# Reading an Interface Residue by Residue: A Minibinder Against a DUF222 Domain Protein

The target is a DUF222 domain-containing protein from Actinomycetes, and the binder is a minibinder of 69 residues.

Target sequence: MTEAIDLALADKTQETPAIEALVGVALTGTDRAFIERCCLKAGSSTSSGAKLLGIAGLCLGHTARRFGRLSPEAIRLARSLAARARLDPSDVSTNAIDGHDDITWILRRARAKWRRGRR

Starting binder sequence: MKKLSIREKIEETIKKVFGDDPEKEKEFLSLAEKLDEEFAFNLYRLYKNNSDEEQKKYISIFFKALEKQ

A model of the two together, with the target as the first chain:
Amino acid sequence: MTEAIDLALADKTQETPAIEALVGVALTGTDRAFIERCCLKAGSSTSSGAKLLGIAGLCLGHTARRFGRLSPEAIRLARSLAARARLDPSDVSTNAIDGHDDITWILRRARAKWRRGRR
Amino acid sequence: MKKLSIREKIEETIKKVFGDDPEKEKEFLSLAEKLDEEFAFNLYRLYKNNSDEEQKKYISIFFKALEKQ
């Protein structure tokens, strides 16, 4: 999995296989921390193209929906990618905006349930 | 002004962008019908803001990623 991302960072023709691998892990992976590491690797690299960056953010949103939480580092990255995509979609694809919207909604919903459970 | 569900939007897109490949169109319509709502939502989000040719690409990526499960 991380090898596909490493190949894409070294060779742009490998970006499509990296996207496929990342999407697959975010859809079916059972280890949230591992999924987050993959998204962080792809989404934090200056070598990643706009679509891979956007999909990394999107996959963090999907991860948040699946697991109900994300690490603070992953939340910060998703927010940053969404901000970049809003400023310039050719820098980060608009997939990142959708991902961050999902994270915001999921974390608000989780917080509301947690408050009701504490009553 | 009909409001299509996400699954209906996916099915219409598959018909549109795979019209030149009836085998793939048939395969992906069948797979799309079986998606649960979360997977359908994720598929739609993956491709929705792309050209027809890129929509074709990302729909294919999605189902290939699921096949490897």

Every structure and every binding outcome described here is computed; none has been measured in a laboratory.

## Helix 4 and the polar rim

The first mutant carries one change in the binder, Y58W, and is predicted to be deleterious, so the starting design remains the running best. Y58 sits on helix 4, where its ring rests against the target's I19 and K51. With tryptophan the model gives no reliable placement of the binder, so no new contacts can be read. The larger side chain may fit this spot less well.

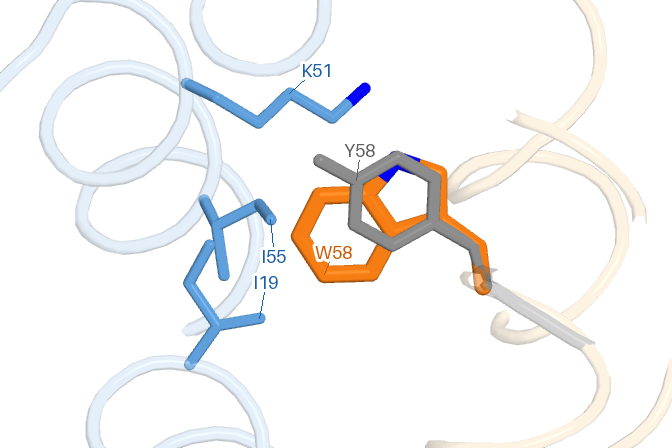
Y58W, with the old side chain in gray, the new one in orange and the target's I19, K51 and I55 in blue; the mutant is laid onto the earlier design's pose. These views use one predicted model apiece and draw its polar contacts as dashes; the description keeps to bonds found in a majority of the models.

The next mutant combines two helix 3 changes, N42E and R45K. Together they are predicted to be neutral, and the running best stays. N42 touches the target's L27 and H62 and hydrogen-bonds to H62; E42 keeps all of this but brings a negative charge near D102. R45 contacts L58 and D98, and bonds with N95, D98 and D102. K45 keeps only the D102 salt bridge and lies near the like-charged R65. The contacts lost, including E38's salt bridge with R65, would suggest a penalty, so they don't explain the even result.

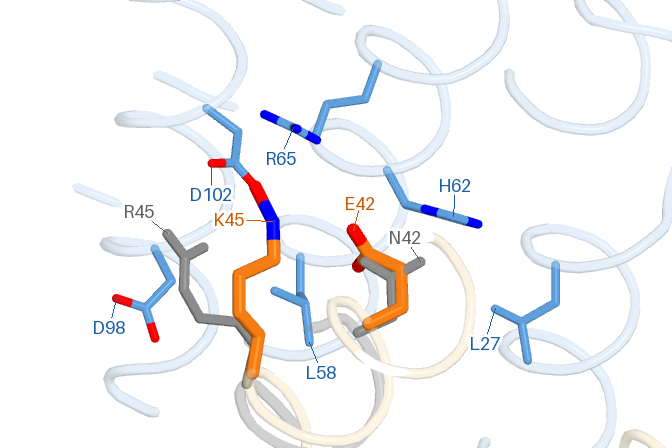
N42E and R45K, with the target's L27, L58, H62, R65, D98 and D102.

K64D, on helix 4, is predicted to be harmful and is not kept. K64 lies against the target's E20, a natural partner for a positive charge. Aspartate reverses that charge, and the model no longer places the binder reliably. Repulsion between D64 and E20 is a plausible reason.

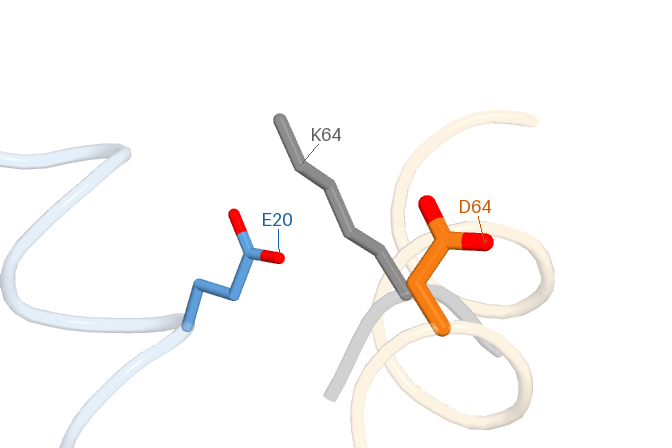
K64D, with the target's E20.

Two changes in the loop between helices 3 and 4, K48R and N50Q, come next. Predicted binding is improved, and both are carried forward into a new running best. R48 keeps the salt bridge that K48 makes with the target's D98. N50 hydrogen-bonds to K51, whereas Q50 makes only slight contact with K51 and N95. Elsewhere, the binder's E54 gains a salt bridge with K51, and Y58 now reaches I55. These gains may account for the improvement, but the two changes can't be credited separately.

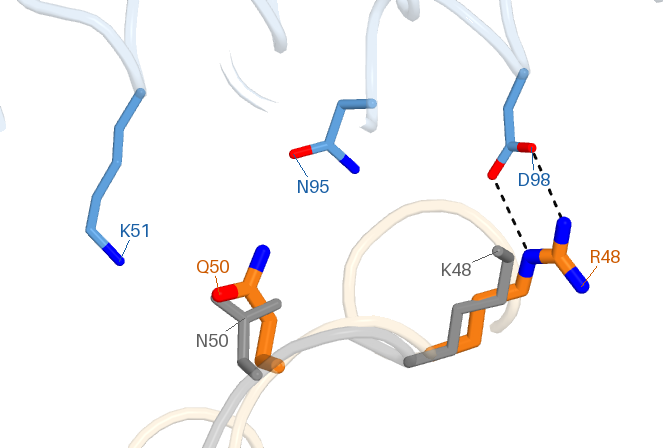
K48R and N50Q, with the target's K51, N95 and D98.

## Positions 46 and 64 and their neighbors

E38R and L46R are tried together on helix 3, and predicted affinity is much lower; neither is kept. In the running best, E38 forms a salt bridge with the target's R65, while L46 sits against I55 and L58. The mutant has no dependable pose. Both changes look unfavorable on simple grounds: R38 would face another positive charge, and R46 would bring charge to a greasy patch. The pair doesn't show which matters more.

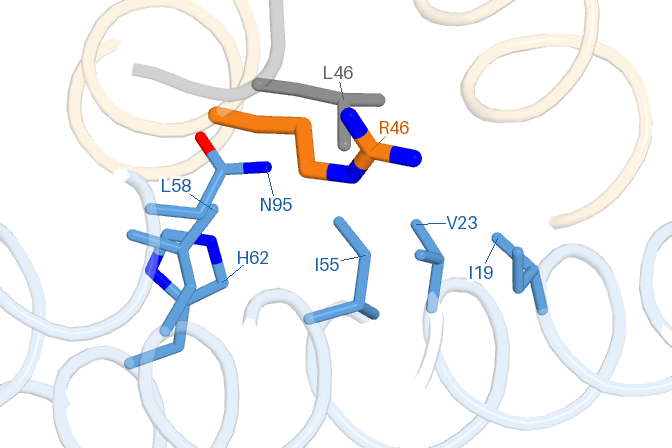
L46R, with the target's I19, V23, I55, L58, H62 and N95.

K64Y returns to the helix 4 position facing E20. It is predicted to be deleterious, and lysine stays. Y64 makes only glancing contact with E20, and L46 loses its contact with I55. Tyrosine carries no positive charge to offer E20, which may be the cost.

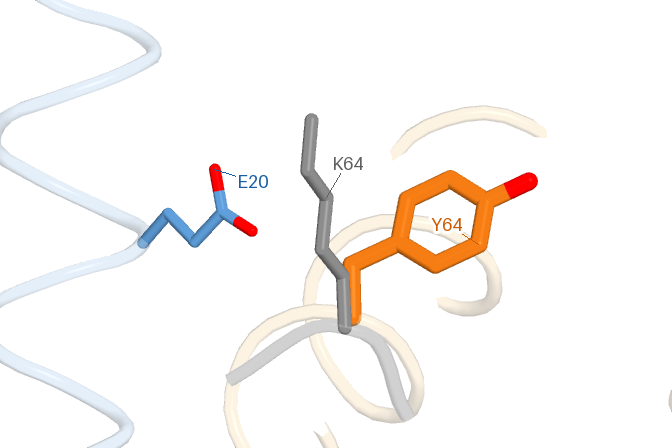
K64Y, with the target's E20.

N42Y and L46W put two large aromatic side chains on helix 3. Predicted binding is greatly reduced, and the running best is unchanged. Y42 keeps H62 but loses L27 and the hydrogen bond. W46 touches V23, I55 and L58, and its backbone hydrogen-bonds to N95. Yet Y58 loses I55 and L66 loses L27. The added bulk may disturb these neighbors, though the pair leaves open which change does so.

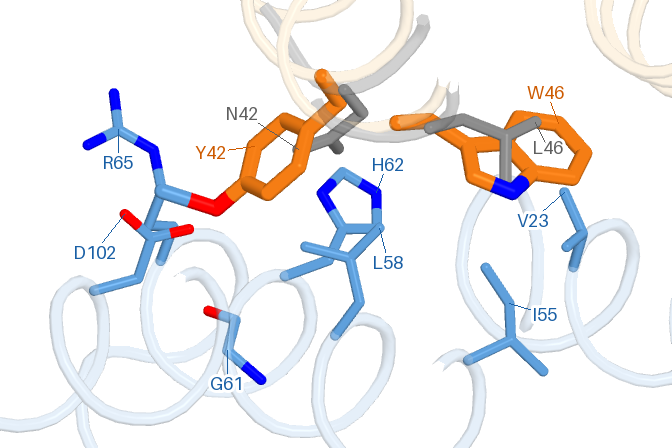
N42Y and L46W, with the target's V23, I55, L58, G61, H62, R65 and D102.

E54G and K64M, both on helix 4, are predicted to be strongly harmful, and neither is adopted. The salt bridge between E54 and the target's K51 disappears, as does K64's contact with E20; neither new residue holds a lasting contact of its own. L46 and Y58 also lose I55. Both changes remove a charge that faces an opposite charge, a likely part of the loss, but their shares can't be separated.

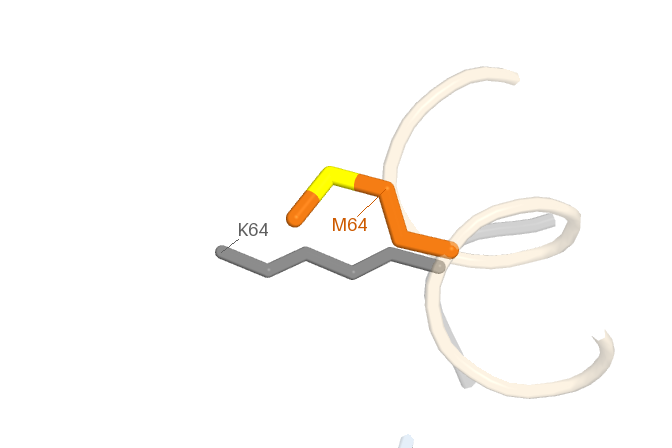
K64M, with the old binder laid onto the new pose; no target residue is close enough to be drawn.

## The greasy faces of both helices

F62I, on helix 4, is predicted to be highly deleterious, so phenylalanine stays. F62 rests against the target's L27. Isoleucine is also nonpolar, but it is smaller and lacks the ring, and the model can't place this mutant with confidence. Polarity is therefore not the issue; lost size or aromatic surface may be.

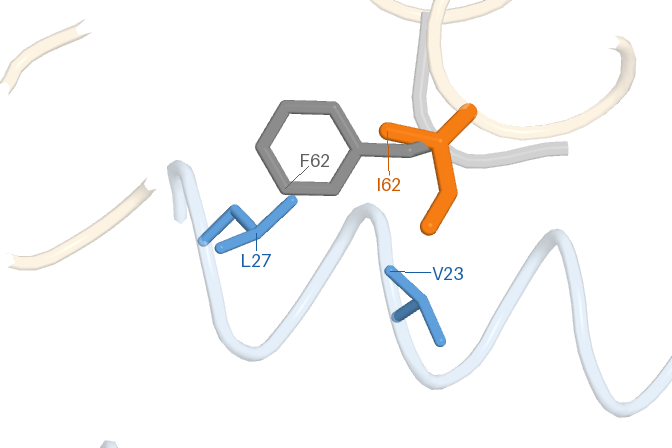
F62I, with the target's V23 and L27.

N42D and L46E bring two negative charges to helix 3. Predicted affinity falls sharply, and both changes are dropped. N42 had been touching L27 and H62, and L46 had been touching I55 and L58; no reliable pose replaces those contacts. A charge at position 46 is a poor match for nonpolar I55 and L58, but the joint test can't assign the loss to it alone.

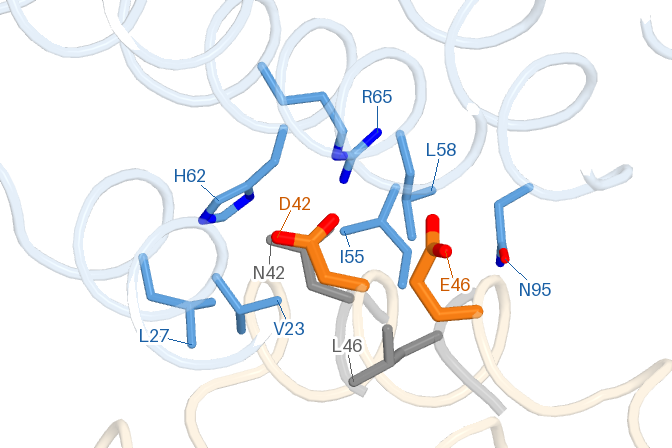
N42D and L46E, with the target's V23, L27, I55, L58, H62, R65 and N95; the mutant is laid onto the earlier design's pose.

Y58W is now tested on the improved loop background. Again it is predicted to be harmful, this time by a wide margin, and tyrosine stays. Here the pose is readable: W58 touches both I19 and I55, where Y58 touches I55. Meanwhile L46 loses I55, and K57 loses its hydrogen bond to T16. The bulkier ring may gain its own contact at its neighbors' expense.

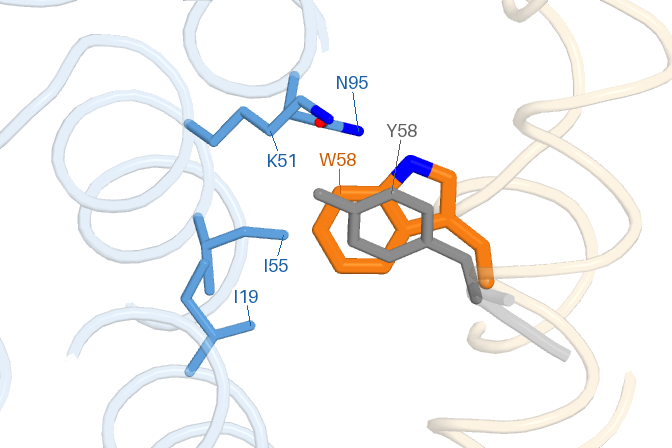
Y58W on the newer background, with the target's I19, K51, I55 and N95.

L46M on helix 3 is paired with I61V on helix 4. Predicted binding is reduced, and the running best stands. M46 keeps I55 but loses L58; V61 keeps E20 but loses T16. K57's hydrogen bond to T16 also goes. Valine is shorter than isoleucine, which may explain the lost reach to T16, but the overall decline belongs to the pair.

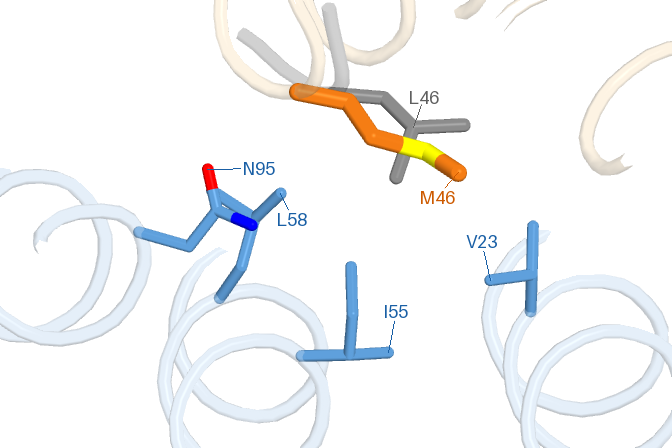
L46M, with the target's V23, I55, L58 and N95.

## Helix 3 beside R65 and H62

E38L is tested alone and is predicted to be deleterious, so glutamate is retained. The salt bridge with the target's R65 gives way to faint contact with R65 and R66. Other contacts shift both ways: L46 gains V23 but loses I55, Y58 loses I55, and the salt bridge to E20 passes from K68 to K64. Leucine can't supply the negative charge that suits R65, a likely reason for the decline.

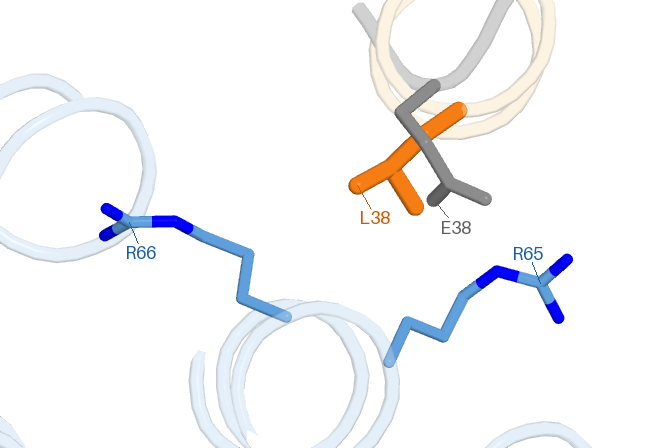
E38L, with the target's R65 and R66.

N42F, also alone, is predicted to be strongly beneficial and becomes part of the running best. N42 contacts L27 and H62 and hydrogen-bonds to H62. F42 gives up that bond but touches V23, L27, L58, C59 and H62. Q50 gains a hydrogen bond to K51, while R45 loses a salt bridge with D98. A large nonpolar ring probably suits this mostly nonpolar surface better than a small polar side chain.

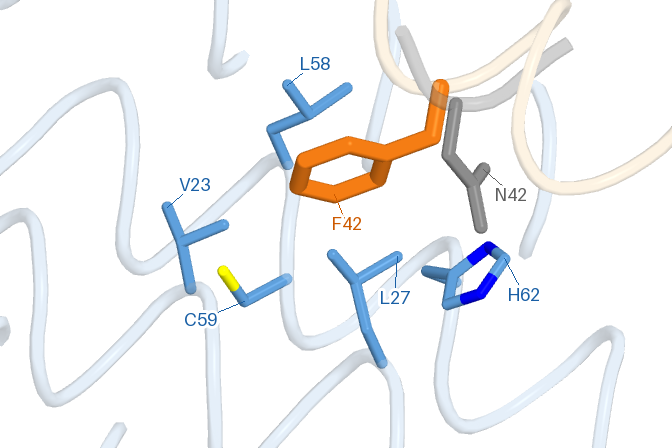
N42F, with the target's V23, L27, L58, C59 and H62.

## Across the contact surface and beyond it

F62L revisits the helix 4 phenylalanine. It is predicted to be harmful and is set aside. L62 still touches the target's L27, so the contact survives in name. Leucine is smaller and has no ring, and may cover L27 less fully. Nearby, Q50 loses its hydrogen bond to K51, and K57 comes close to that same positive charge.

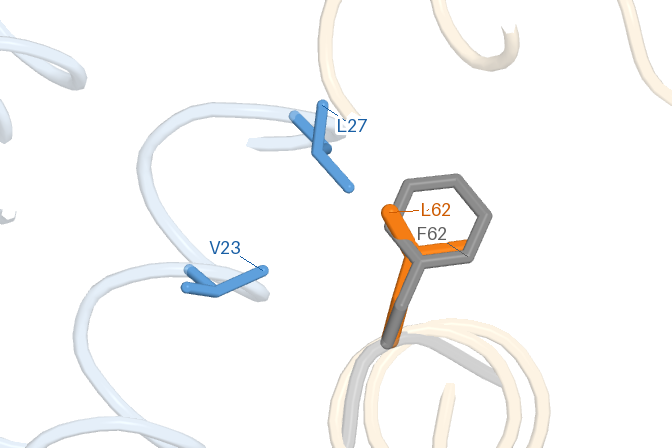
F62L, with the target's V23 and L27.

K34E lies on helix 2, away from the interface. It is predicted to be neutral, and the running best keeps K34. Neither side chain has a lasting target contact, which fits the unchanged result even though the charge is reversed.

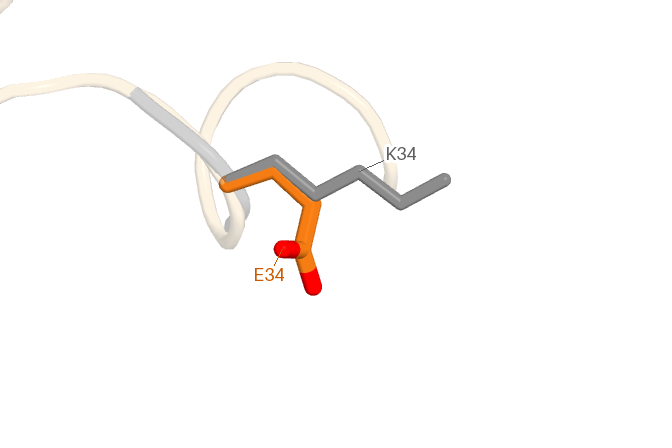
K34E, with no target residue close enough to be drawn.

L46M appears again, now with E54D on helix 4. Predicted affinity is higher, and both changes are carried forward. M46 keeps I55 and L58, and D54 keeps the salt bridge with K51. However, backbone hydrogen bonds from positions 45 and 46 to N95 are lost, along with Q50's bond to K51 and Y58's contact with I19. The listed contacts don't explain the gain, and neither change can claim it alone.

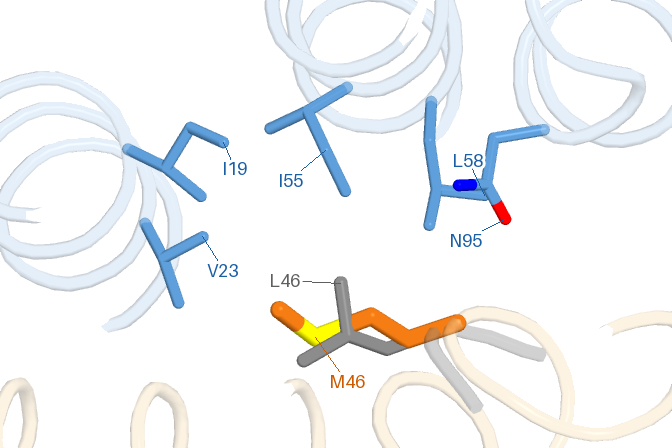
L46M, with the target's I19, V23, I55, L58 and N95.

A40V on helix 3 and A65V on helix 4 each enlarge a small side chain. The pair is predicted to be deleterious and is not kept. Position 40 has no lasting target contact before or after, and V65 touches E20 and V23 just as A65 does. Elsewhere, E38 loses R65, L66 loses L27, and the salt bridge to E20 moves from K68 to K64, while M46's backbone gains a hydrogen bond to N95. The extra bulk may shift the helices slightly, but which valine matters is unresolved.

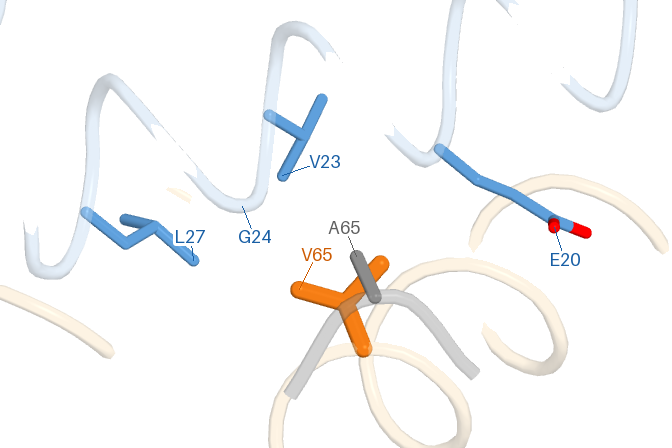
A65V, with the target's E20, V23, G24 and L27.

E38I on helix 3 is combined with R48K in the loop. Predicted binding is greatly reduced, and the running best is retained. I38 touches H62 and R65 but can't form E38's salt bridge with R65. K48 preserves the link to D98, and R45 gains one there too. The missing negative charge at position 38 is a plausible contributor, though the pair doesn't isolate it.

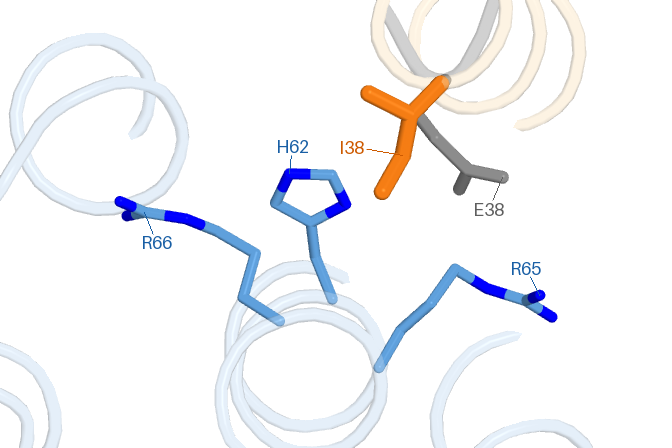
E38I, with the target's H62, R65 and R66.

The overall best is therefore the design carrying N42F, L46M, K48R, N50Q and E54D, and its predicted binding is far better than the starting design's.

Final binder sequence: MKKLSIREKIEETIKKVFGDDPEKEKEFLSLAEKLDEEFAFFLYRMYRNQSDEDQKKYISIFFKALEKQ

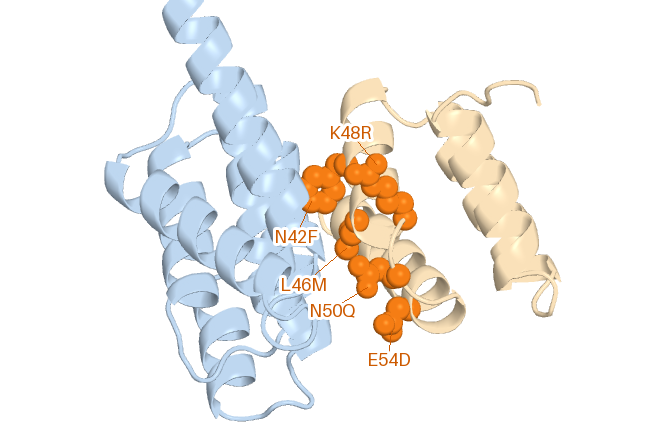
The whole final complex, with the target in pale blue, the binder in pale orange and the side chains that differ from the start as orange spheres.

## What this target wants from a binder

The predictions favor a nonpolar center framed by matched charges. At position 42, they favor phenylalanine, which meets V23, L27, L58, C59 and H62; this is the clearest single gain. Position 62 also wants phenylalanine against L27, since both leucine and isoleucine are predicted to be worse. Position 58 favors tyrosine over tryptophan on both backgrounds tested.

Position 46 faces I55 and L58 and appears to want a flexible or branched nonpolar side chain of moderate size. Leucine serves well, and methionine does so in the final combination, though it also appears in a weaker predicted pair. Arginine, glutamate and tryptophan there all coincide with large predicted losses, always alongside a second change.

Around this center, charge should complement the target. The predictions favor glutamate at 38 opposite R65, lysine at 64 near E20, and an acidic residue at 54 opposite K51. Position 48 wants a positive charge for D98; whether arginine truly surpasses lysine is not isolated. Avoid placing like charges face to face, trading a paired charge for a neutral side chain, or adding bulk where neighboring contacts are already settled. Away from the interface, as at position 34, even a reversed charge may make no predicted difference.